The target is a PITH domain-containing protein from Suillineae, possibly a single domain of it: MASSKSSMQDVSLLEHIAKAQCLNEKDEHTLQSILSSKARNTSPAYLDSDADAELLLNIEFNQAVRVRSLVIQAQDRGPERLRLRINCSAIDFTNFEDSEDTQVIELKADQVLKDATTKLITLHPTKFNHVNSLHILVESDHDNTRIDALDILGTLVHATKNLSGLAQQEN

The starting binder is a nanobody (VHH): QWQLVESGGGLVQAGGSLRLSCTASGFTLSTKHSGWYRQTAGNEREWVAFINPKGKTNYADSVKGRFTISRDNAKNTVYLQMNSLKPEDTAVYYCAAYNPELRRASWGQGTPVTVSS

In silico complex, binder last:
């Protein structure tokens, strides 16, 4: 038996975002503008930071998810470090302390380059198994940080229903 | 050394207003991300409002439309104007500023606010 094959493939979780907020974005270059299609952005819109290179993305899902990887693409001035936390109630830059990061990811330019090849930013395999909200502090050494596309890949976390699966009618 | 001192807290009736102040010393507040937080006994500290170096602001949903953050750069001071106060706004209010070199915040000691019904 081939037990190593994936029994569940990761999917985009963008359609499951209930609320997204970005601190320090420019008014004309917002996180909402690259998330509005509920799919990985292919339009000319991009997110850009306002006062310095830092962006804080606060993303709430409408149900718990398992997050496996990210896609972050930038035409230029892309992210160089991500500091990730999960399941925070309300957060801004002042709540990020090194000891509380769920994961810190250093990024090379080819991992975020906007080109024909999509690169996955793999997350820790066990620290993102039950995510209601994802908080991403984005950093770079550029004057301002740009993001052209963001995707969040993983699976939904379902409470297994023991009864008939046919009872999932909307009310 | 970064120091932040809040003032302006007190007792107010529901529907009333208060203005909190937070004065920074040891650094220039206007070049830092800063904000206001609140905490009730037995609960985690909750973000309330944020202001970036260029004066762009954001608010928690629970206070949007009632609270206004602002900054006076000449006085090295950030303010929180709290209008239409509710009993659930009762908390100790803290200001904070982010130190990007240390990658952590500096916090004030807090100012208590009590909203009576």
């Amino acid at each position: 038996m081939a037990s190593s094959k994936s029994s569940m493939q990761d999917v985009s979780l963008l359609e499951h975002i209930a609320k997204a907020q970005c601190l320090n974005e420019k008014d004309e270059h917002t996180l909402q503008s690259i998330l509005s299609s509920k799919a990985r952005n292919t339009s000319p819109a991009y997110l850009d930071s306002d006062a310095d290179a830092e962006l804080l993305l606060n993303i709430e899902f409408n149900q718990a998810v398992r997050v496996r990887s990210l896609v972050i693409q930038a035409q230029d001035r892309g992210p160089e470090r991500l500091r990730l936390r999960i399941n925070c109630s309300a957060i801004d830059f002042t709540n990020f302390e090194d000891s509380e990061d769920t994961q810190v990811i250093e990024l090379k330019a080819d991992q975020v380059l906007k080109d024909a090849t999509t690169k996955l930013i793999t997350l820790h395999p066990t620290k993102f198994n039950h995510v209601n909200s994802l908080h991403i502090l984005v950093e770079s050494d550029h004057d301002n940080t740009r993001i052209d596309a963001l995707d969040i890949l993983g699976t939904l976390v379902h409470a297994t229903k023991n009864l008939s699966g046919l009872a999932q009618q909307e009310n | 050394q970064w120091q932040l001192v809040e003032s302006g807290g007190g007792l107010v009736q529901a529907g009333g207003s208060l203005r909190l102040s937070c004065t920074a010393s040891g650094f220039t507040l206007s070049t830092k991300h800063s904000g206001w937080y609140r905490q009730t006994a037995g609960n985690e500290r909750e973000w309330v409002a944020f202001i970036n170096p260029k004066g762009k602001t954001n608010y928690a949903d629970s206070v949007k439309g009632r609270f206004t953050i602002s900054r006076d750069n000449a006085k090295n001071t950030v303010y929180l104007q709290m209008n239409s106060l509710k009993p659930e706004d009762t908390a100790v209010y803290y200001c904070a500023a982010y130190n990007p070199e240390l990658r952590r915040a500096s916090w004030g000691q807090g100012t208590p606010v009590t909203v009576s019904s």

Residues are numbered sequentially along each chain, not by an antibody scheme. Nothing here is measured; all structures and effects on binding are computed.

The site combines acidic loops with exposed nonpolar side chains. Binder F50 rests on target L23, D92 and F93, while framework residues Y37 and W47 hydrogen-bond to target D92. H33 in CDR1 hydrogen-bonds to target D52, and CDR2 runs past target D50, A51 and D27. CDR3 lies by target F93 and T94, with its R103 close to target R81 and R83.

## Variant 1: F50Y/N58F

F50Y/N58F is predicted to be neutral. Binder Y50 covers target L23, D92 and F93 just as the phenylalanine does, and binder F58 keeps target L23 while adding N24. Elsewhere, the binder's Y59 backbone gains a hydrogen bond to target Q21, and its Y98 loses one to target R83. The main packing survives, which may explain the tolerance. The starting design remains the incumbent, the best design so far.

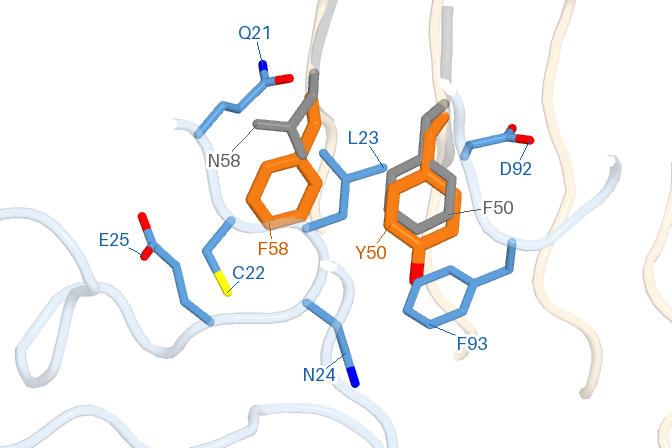
F50Y/N58F, with old side chains in gray, new ones in orange, and target residues including L23, N24, D92 and F93 in blue. Dashes in these pictures mark polar contacts in a single prediction; the text goes by what most predictions agree on, which may be fewer bonds.

## Variant 2: H33F/K56S/R103K/A105G

With H33F/K56S/R103K/A105G, computed binding goes down sharply, and the binder has no reliable placement. Phenylalanine cannot reproduce the hydrogen bond from binder H33 to target D52, and serine cannot keep binder K56's salt bridge to target D27. Glycine also removes the methyl that touches target T94. The four swaps cannot be weighed separately.

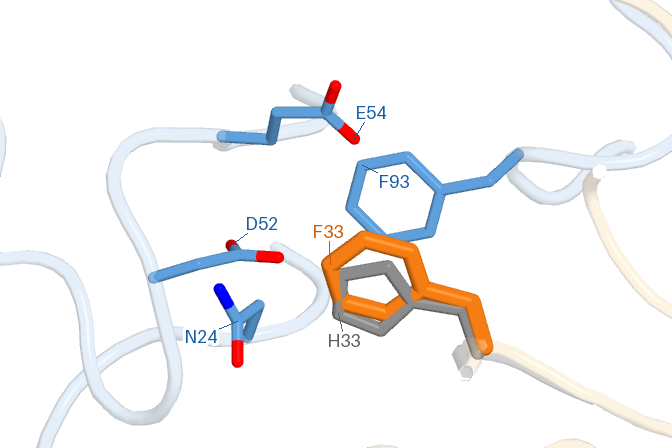
H33F, laid onto the incumbent's pose, beside target N24, D52, E54 and F93.

## Variant 3: N52S/A105N

N52S/A105N is expected to be a much weaker binder. In the incumbent, binder N52 hydrogen-bonds to target N24 and D50, and binder A105 lies against target T94. Serine may be too short to bridge the two loops, and asparagine may fit poorly in the alanine's place, but there is no dependable complex in which to check.

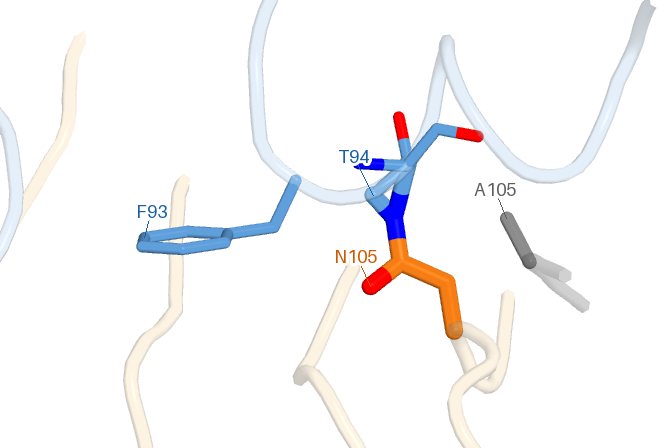
A105N next to target F93 and T94.

## Variant 4: R103K/A105F

The pair R103K/A105F is predicted to be strongly deleterious, and its docking is uncertain. Lysine retains the positive charge near target R81 and R83, whereas phenylalanine puts a large ring where a methyl meets target T94. Crowding is plausible, though neither swap is tested alone.

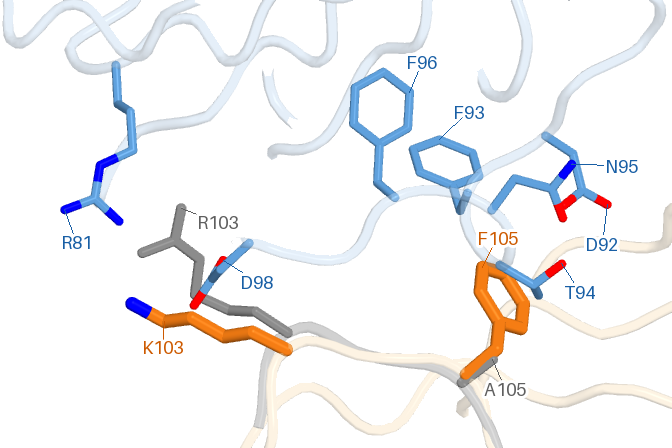
R103K/A105F, overlaid on the incumbent's pose, with target R81, F93, T94 and N95.

## Variant 5: H33F/R103K

Computed binding falls steeply for H33F/R103K, and no convincing complex forms. These two swaps from variant 2 are therefore damaging without the others. Binder H33 both packs against target N24 and F93 and hydrogen-bonds to target D52, and phenylalanine could supply only the packing. That is a reasonable suspect, but R103K accompanies it both times.

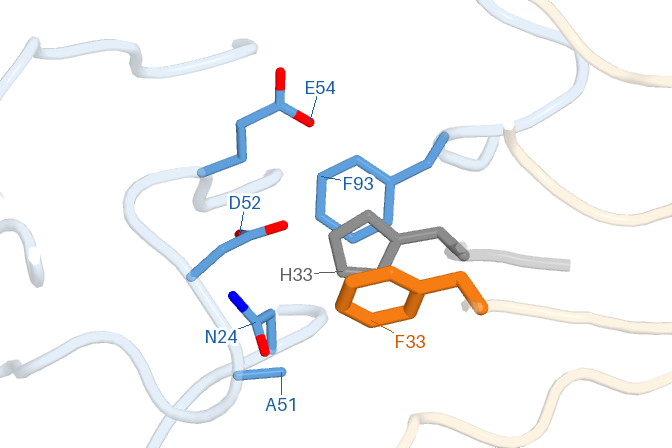
H33F among target N24, A51, D52, E54 and F93.

## Variant 6: A97H/R103H

A97H/R103H is predicted to be beneficial and becomes the incumbent. Binder position 103 trades its proximity to the positive target R81 and R83 for a hydrogen bond to target E97. Binder A97 only grazes target T94, and its replacement has no consistent partner.

Nearby, binder Y98 shifts its hydrogen bond from target R83 to E54, and binder A96 and Y98 loosen from target T94. The binder's Y59 backbone also bonds to target Q21. A better match between CDR3 and the acidic surface may explain the gain, though either swap could drive the rearrangement.

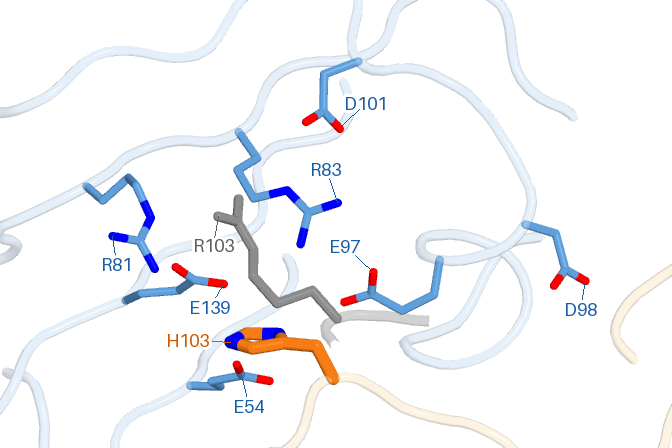
R103H with target E54, R81, R83, E97 and E139.

## Variant 7: K54R/Y59P

K54R/Y59P sends computed binding far below the new incumbent's. Binder R54 still lies on target D50 and A51 and adds a salt bridge to D50. Proline, which has no backbone NH, loses binder Y59's backbone hydrogen bond to target Q21. Binder W47 gains target L23 but gives up its packing on I91 and its bond to D92. Disturbing this edge of the interface may outweigh the added charge pair.

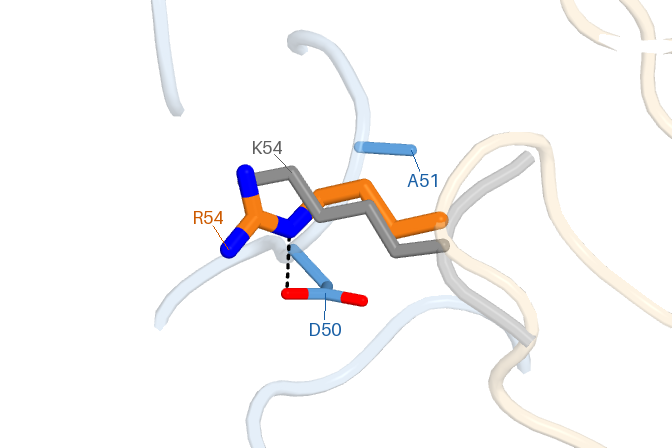
K54R against target D50 and A51.

## Variant 8: G35N/A105Y

G35N/A105Y is predicted to be highly deleterious, with no settled binding mode. In the incumbent, binder G35 and A105 only brush target D92 and T94, respectively. Both swaps add bulk, so the result suggests that light contact need not mean spare room.

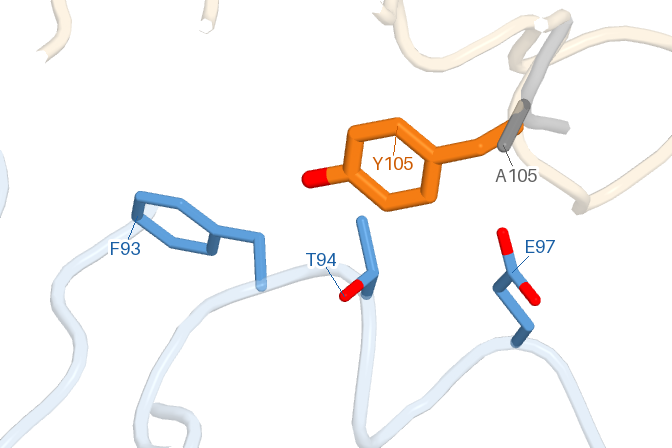
A105Y near target F93, T94 and E97.

## Variant 9: H33K/H103R

A far weaker binder is expected from H33K/H103R. The swaps replace the histidines that hydrogen-bond to target D52 and E97, and the new contacts cannot be assigned with confidence. Positive charge facing acids is evidently not enough here. One possibility is that a flexible lysine cannot replace the ring of binder H33 against target N24 and F93.

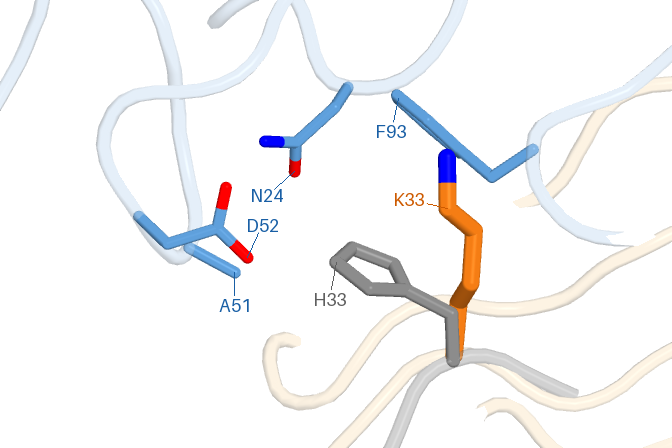
H33K, placed on the incumbent's pose, with target N24, A51, D52 and F93.

## Variant 10: P53V/Y98A

For P53V/Y98A, computed binding goes down by a wide margin. Valine preserves the proline's contact with target A51. Binder Y98, however, hydrogen-bonds to target E54 and E97 and leans on F93, while alanine merely skims target T94 and E97. The binder also loses H33's packing on target N24 and Y37's bond to target T94, although its W47 gains target L23. Truncating the tyrosine looks the likelier cause.

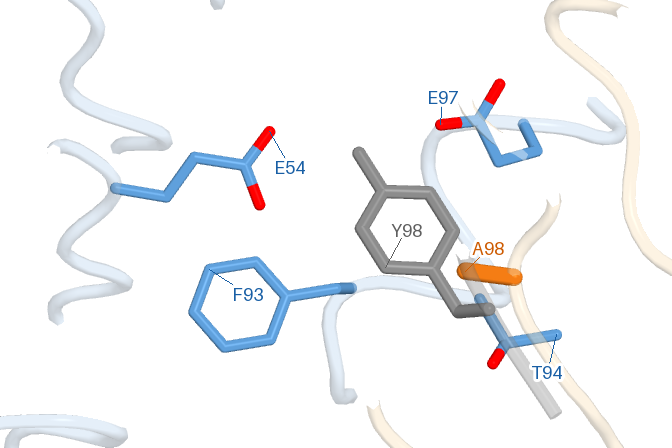
Y98A facing target E54, F93, T94 and E97.

## Variant 11: K54R/N58G

K54R/N58G is predicted to be very deleterious, leaving the binder's position unresolved. Glycine removes the side chain resting on target L23 and may make CDR2 more flexible. Arginine can maintain contact with target D50 and A51, as in variant 7, but both variants carrying it fare badly, so it may share the blame.

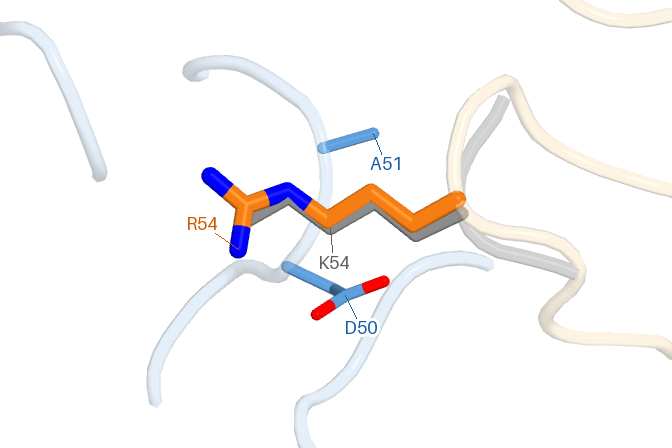
K54R beside target D50 and A51.

## Variant 12: F50L/Y59H/A96Y/P100Y

Computed binding drops heavily with F50L/Y59H/A96Y/P100Y, and no trustworthy interface emerges. The binder loses the aromatic ring over target L23, D92 and F93, along with the rigid proline against target D52. It also gains bulk near target T94 and changes the residue whose backbone bonds to target Q21. Any of these could contribute.

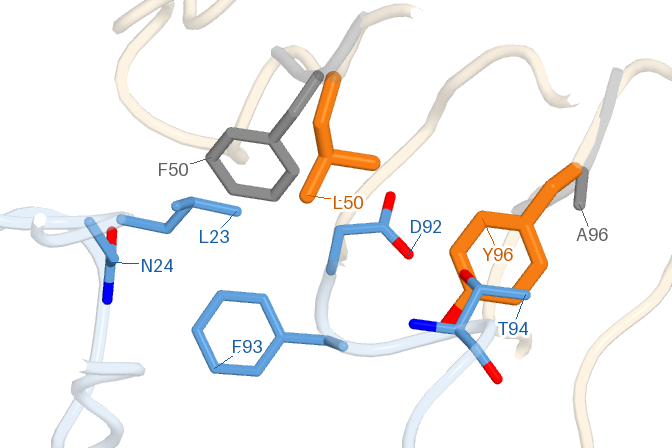
F50L and A96Y, laid onto the incumbent's pose, with target L23, N24, D92, F93 and T94.

## Variant 13: H33W/P53T/Y98R/H103G

H33W/P53T/Y98R/H103G is expected to bind much more weakly. The swaps alter the binder's hydrogen-bonding partners for target D52, E54 and E97, as well as its contact with target A51. Tryptophan may be too large for the histidine's place. With all three CDRs changed and no credible pose, the result says little about any single swap.

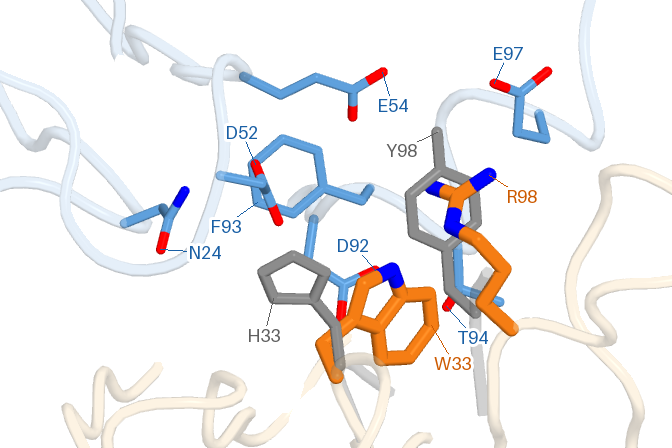
Y98R and H33W, overlaid on the incumbent's pose, with target N24, D52, E54, F93 and E97.

## Variant 14: G35N/P53N

G35N/P53N brings a large fall in computed binding, and the complex is poorly defined. As in variant 8, asparagine may crowd the glycine's position near target D92. Replacing the proline that sits on target A51 could also loosen the CDR2 turn. A97H/R103H is still the incumbent.

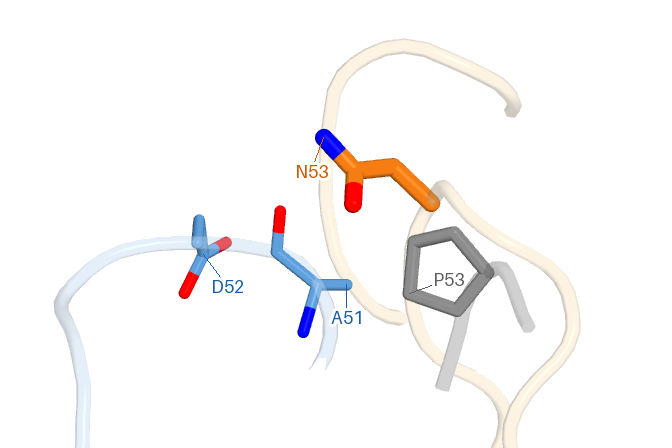
P53N by target A51 and D52.

## Variant 15: K56S/H103K

Computed binding goes up with K56S/H103K, and both swaps are carried forward. Binder K103 forms salt bridges with target E54 and E139, replacing the histidine's hydrogen bond to target E97. Binder position 56 exchanges its salt bridge with target D27 for a hydrogen bond to the backbone of target E25.

Binder W47, F50 and N58 add packing on target L23, N24 and Q21, respectively, while W47 loses its bond to target D92. The new salt bridges plausibly supply the gain. Binder S56 and K103 both appear in variant 2, so their value seems to depend on the accompanying residues.

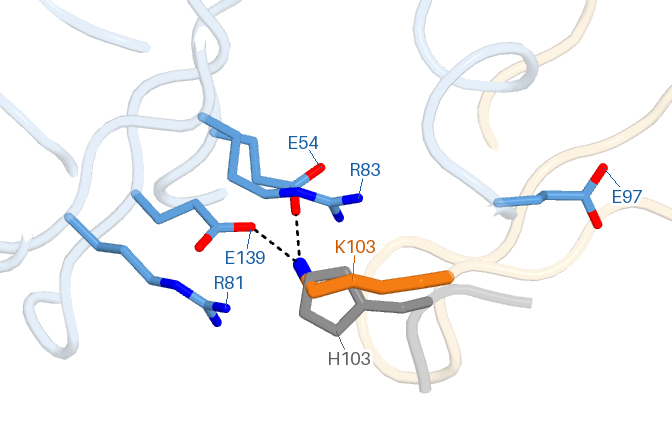
H103K among target E54, R81, R83, E97 and E139.

## Variant 16: K54N/S56K/Y98R/K103R

K54N/S56K/Y98R/K103R is expected to be a stronger binder and takes over as incumbent. Binder R98 keeps the tyrosine's contact with target F93 and adds salt bridges to target E54 and E97. Binder R103 holds target E54 and E139 despite the nearby target R81. In CDR2, N54 adds a hydrogen bond to target D50, and K56 restores the bridge to target D27.

Framework Y37 and R45 now reach target N95, and R45 pairs with target D98. Against that, binder H33, N58 and A105 lose contacts with target N24, Q21 and E97, respectively. Fuller pairing with the target's acids is a likely explanation, though no swap is isolated.

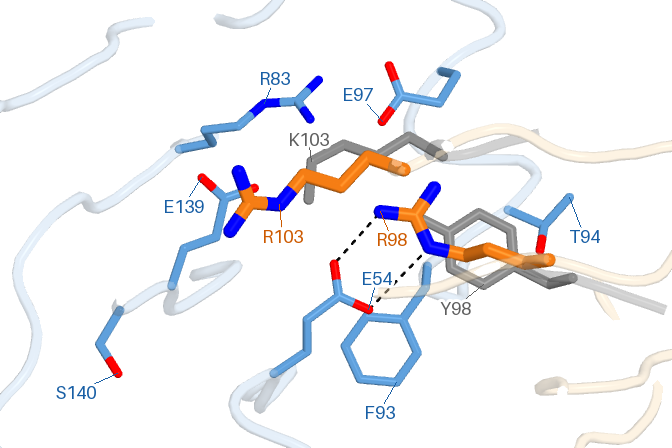
Y98R and K103R with target E54, F93, E97 and E139.

## The resulting design

Variant 16 is the best overall: QWQLVESGGGLVQAGGSLRLSCTASGFTLSTKHSGWYRQTAGNEREWVAFINPNGKTNYADSVKGRFTISRDNAKNTVYLQMNSLKPEDTAVYYCAHRNPELRRASWGQGTPVTVSS

It is predicted to bind far better than the start, from which it differs by K54N/A97H/Y98R. Binder positions 56 and 103 are back to their starting residues.

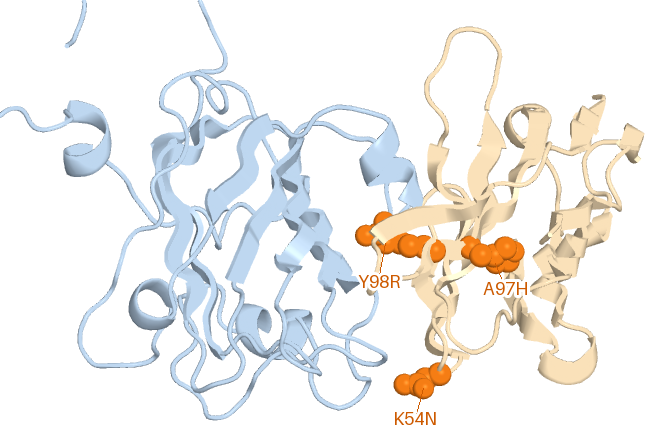
The final complex, with the target in pale blue, the binder in pale orange, and side chains that differ from the start as orange spheres.

## What the target wants

The predictions favor an aromatic core of binder Y37, W47 and F50 over target L23 and the stretch from A90 to T94. Beside it, they favor histidine at binder position 33, a compact ring that touches target F93 and hydrogen-bonds to target D52. In CDR2, the best design uses the amides of N52 and N54 for target D50, P53 for target A51, K56 for target D27, and the Y59 backbone for target Q21.

In CDR3, they favor long, positive side chains that reach target E54, E97 and E139: arginine at binder position 98, and lysine or arginine at 103. These gains are seen only with binder H33 and H97 present.

The predictions argue against replacing binder H33, enlarging G35 or A105, putting proline at 59, or cutting back the side chains at 50, 52, 58 and 98. Each warning comes from combined swaps, so it marks a risk rather than an isolated effect.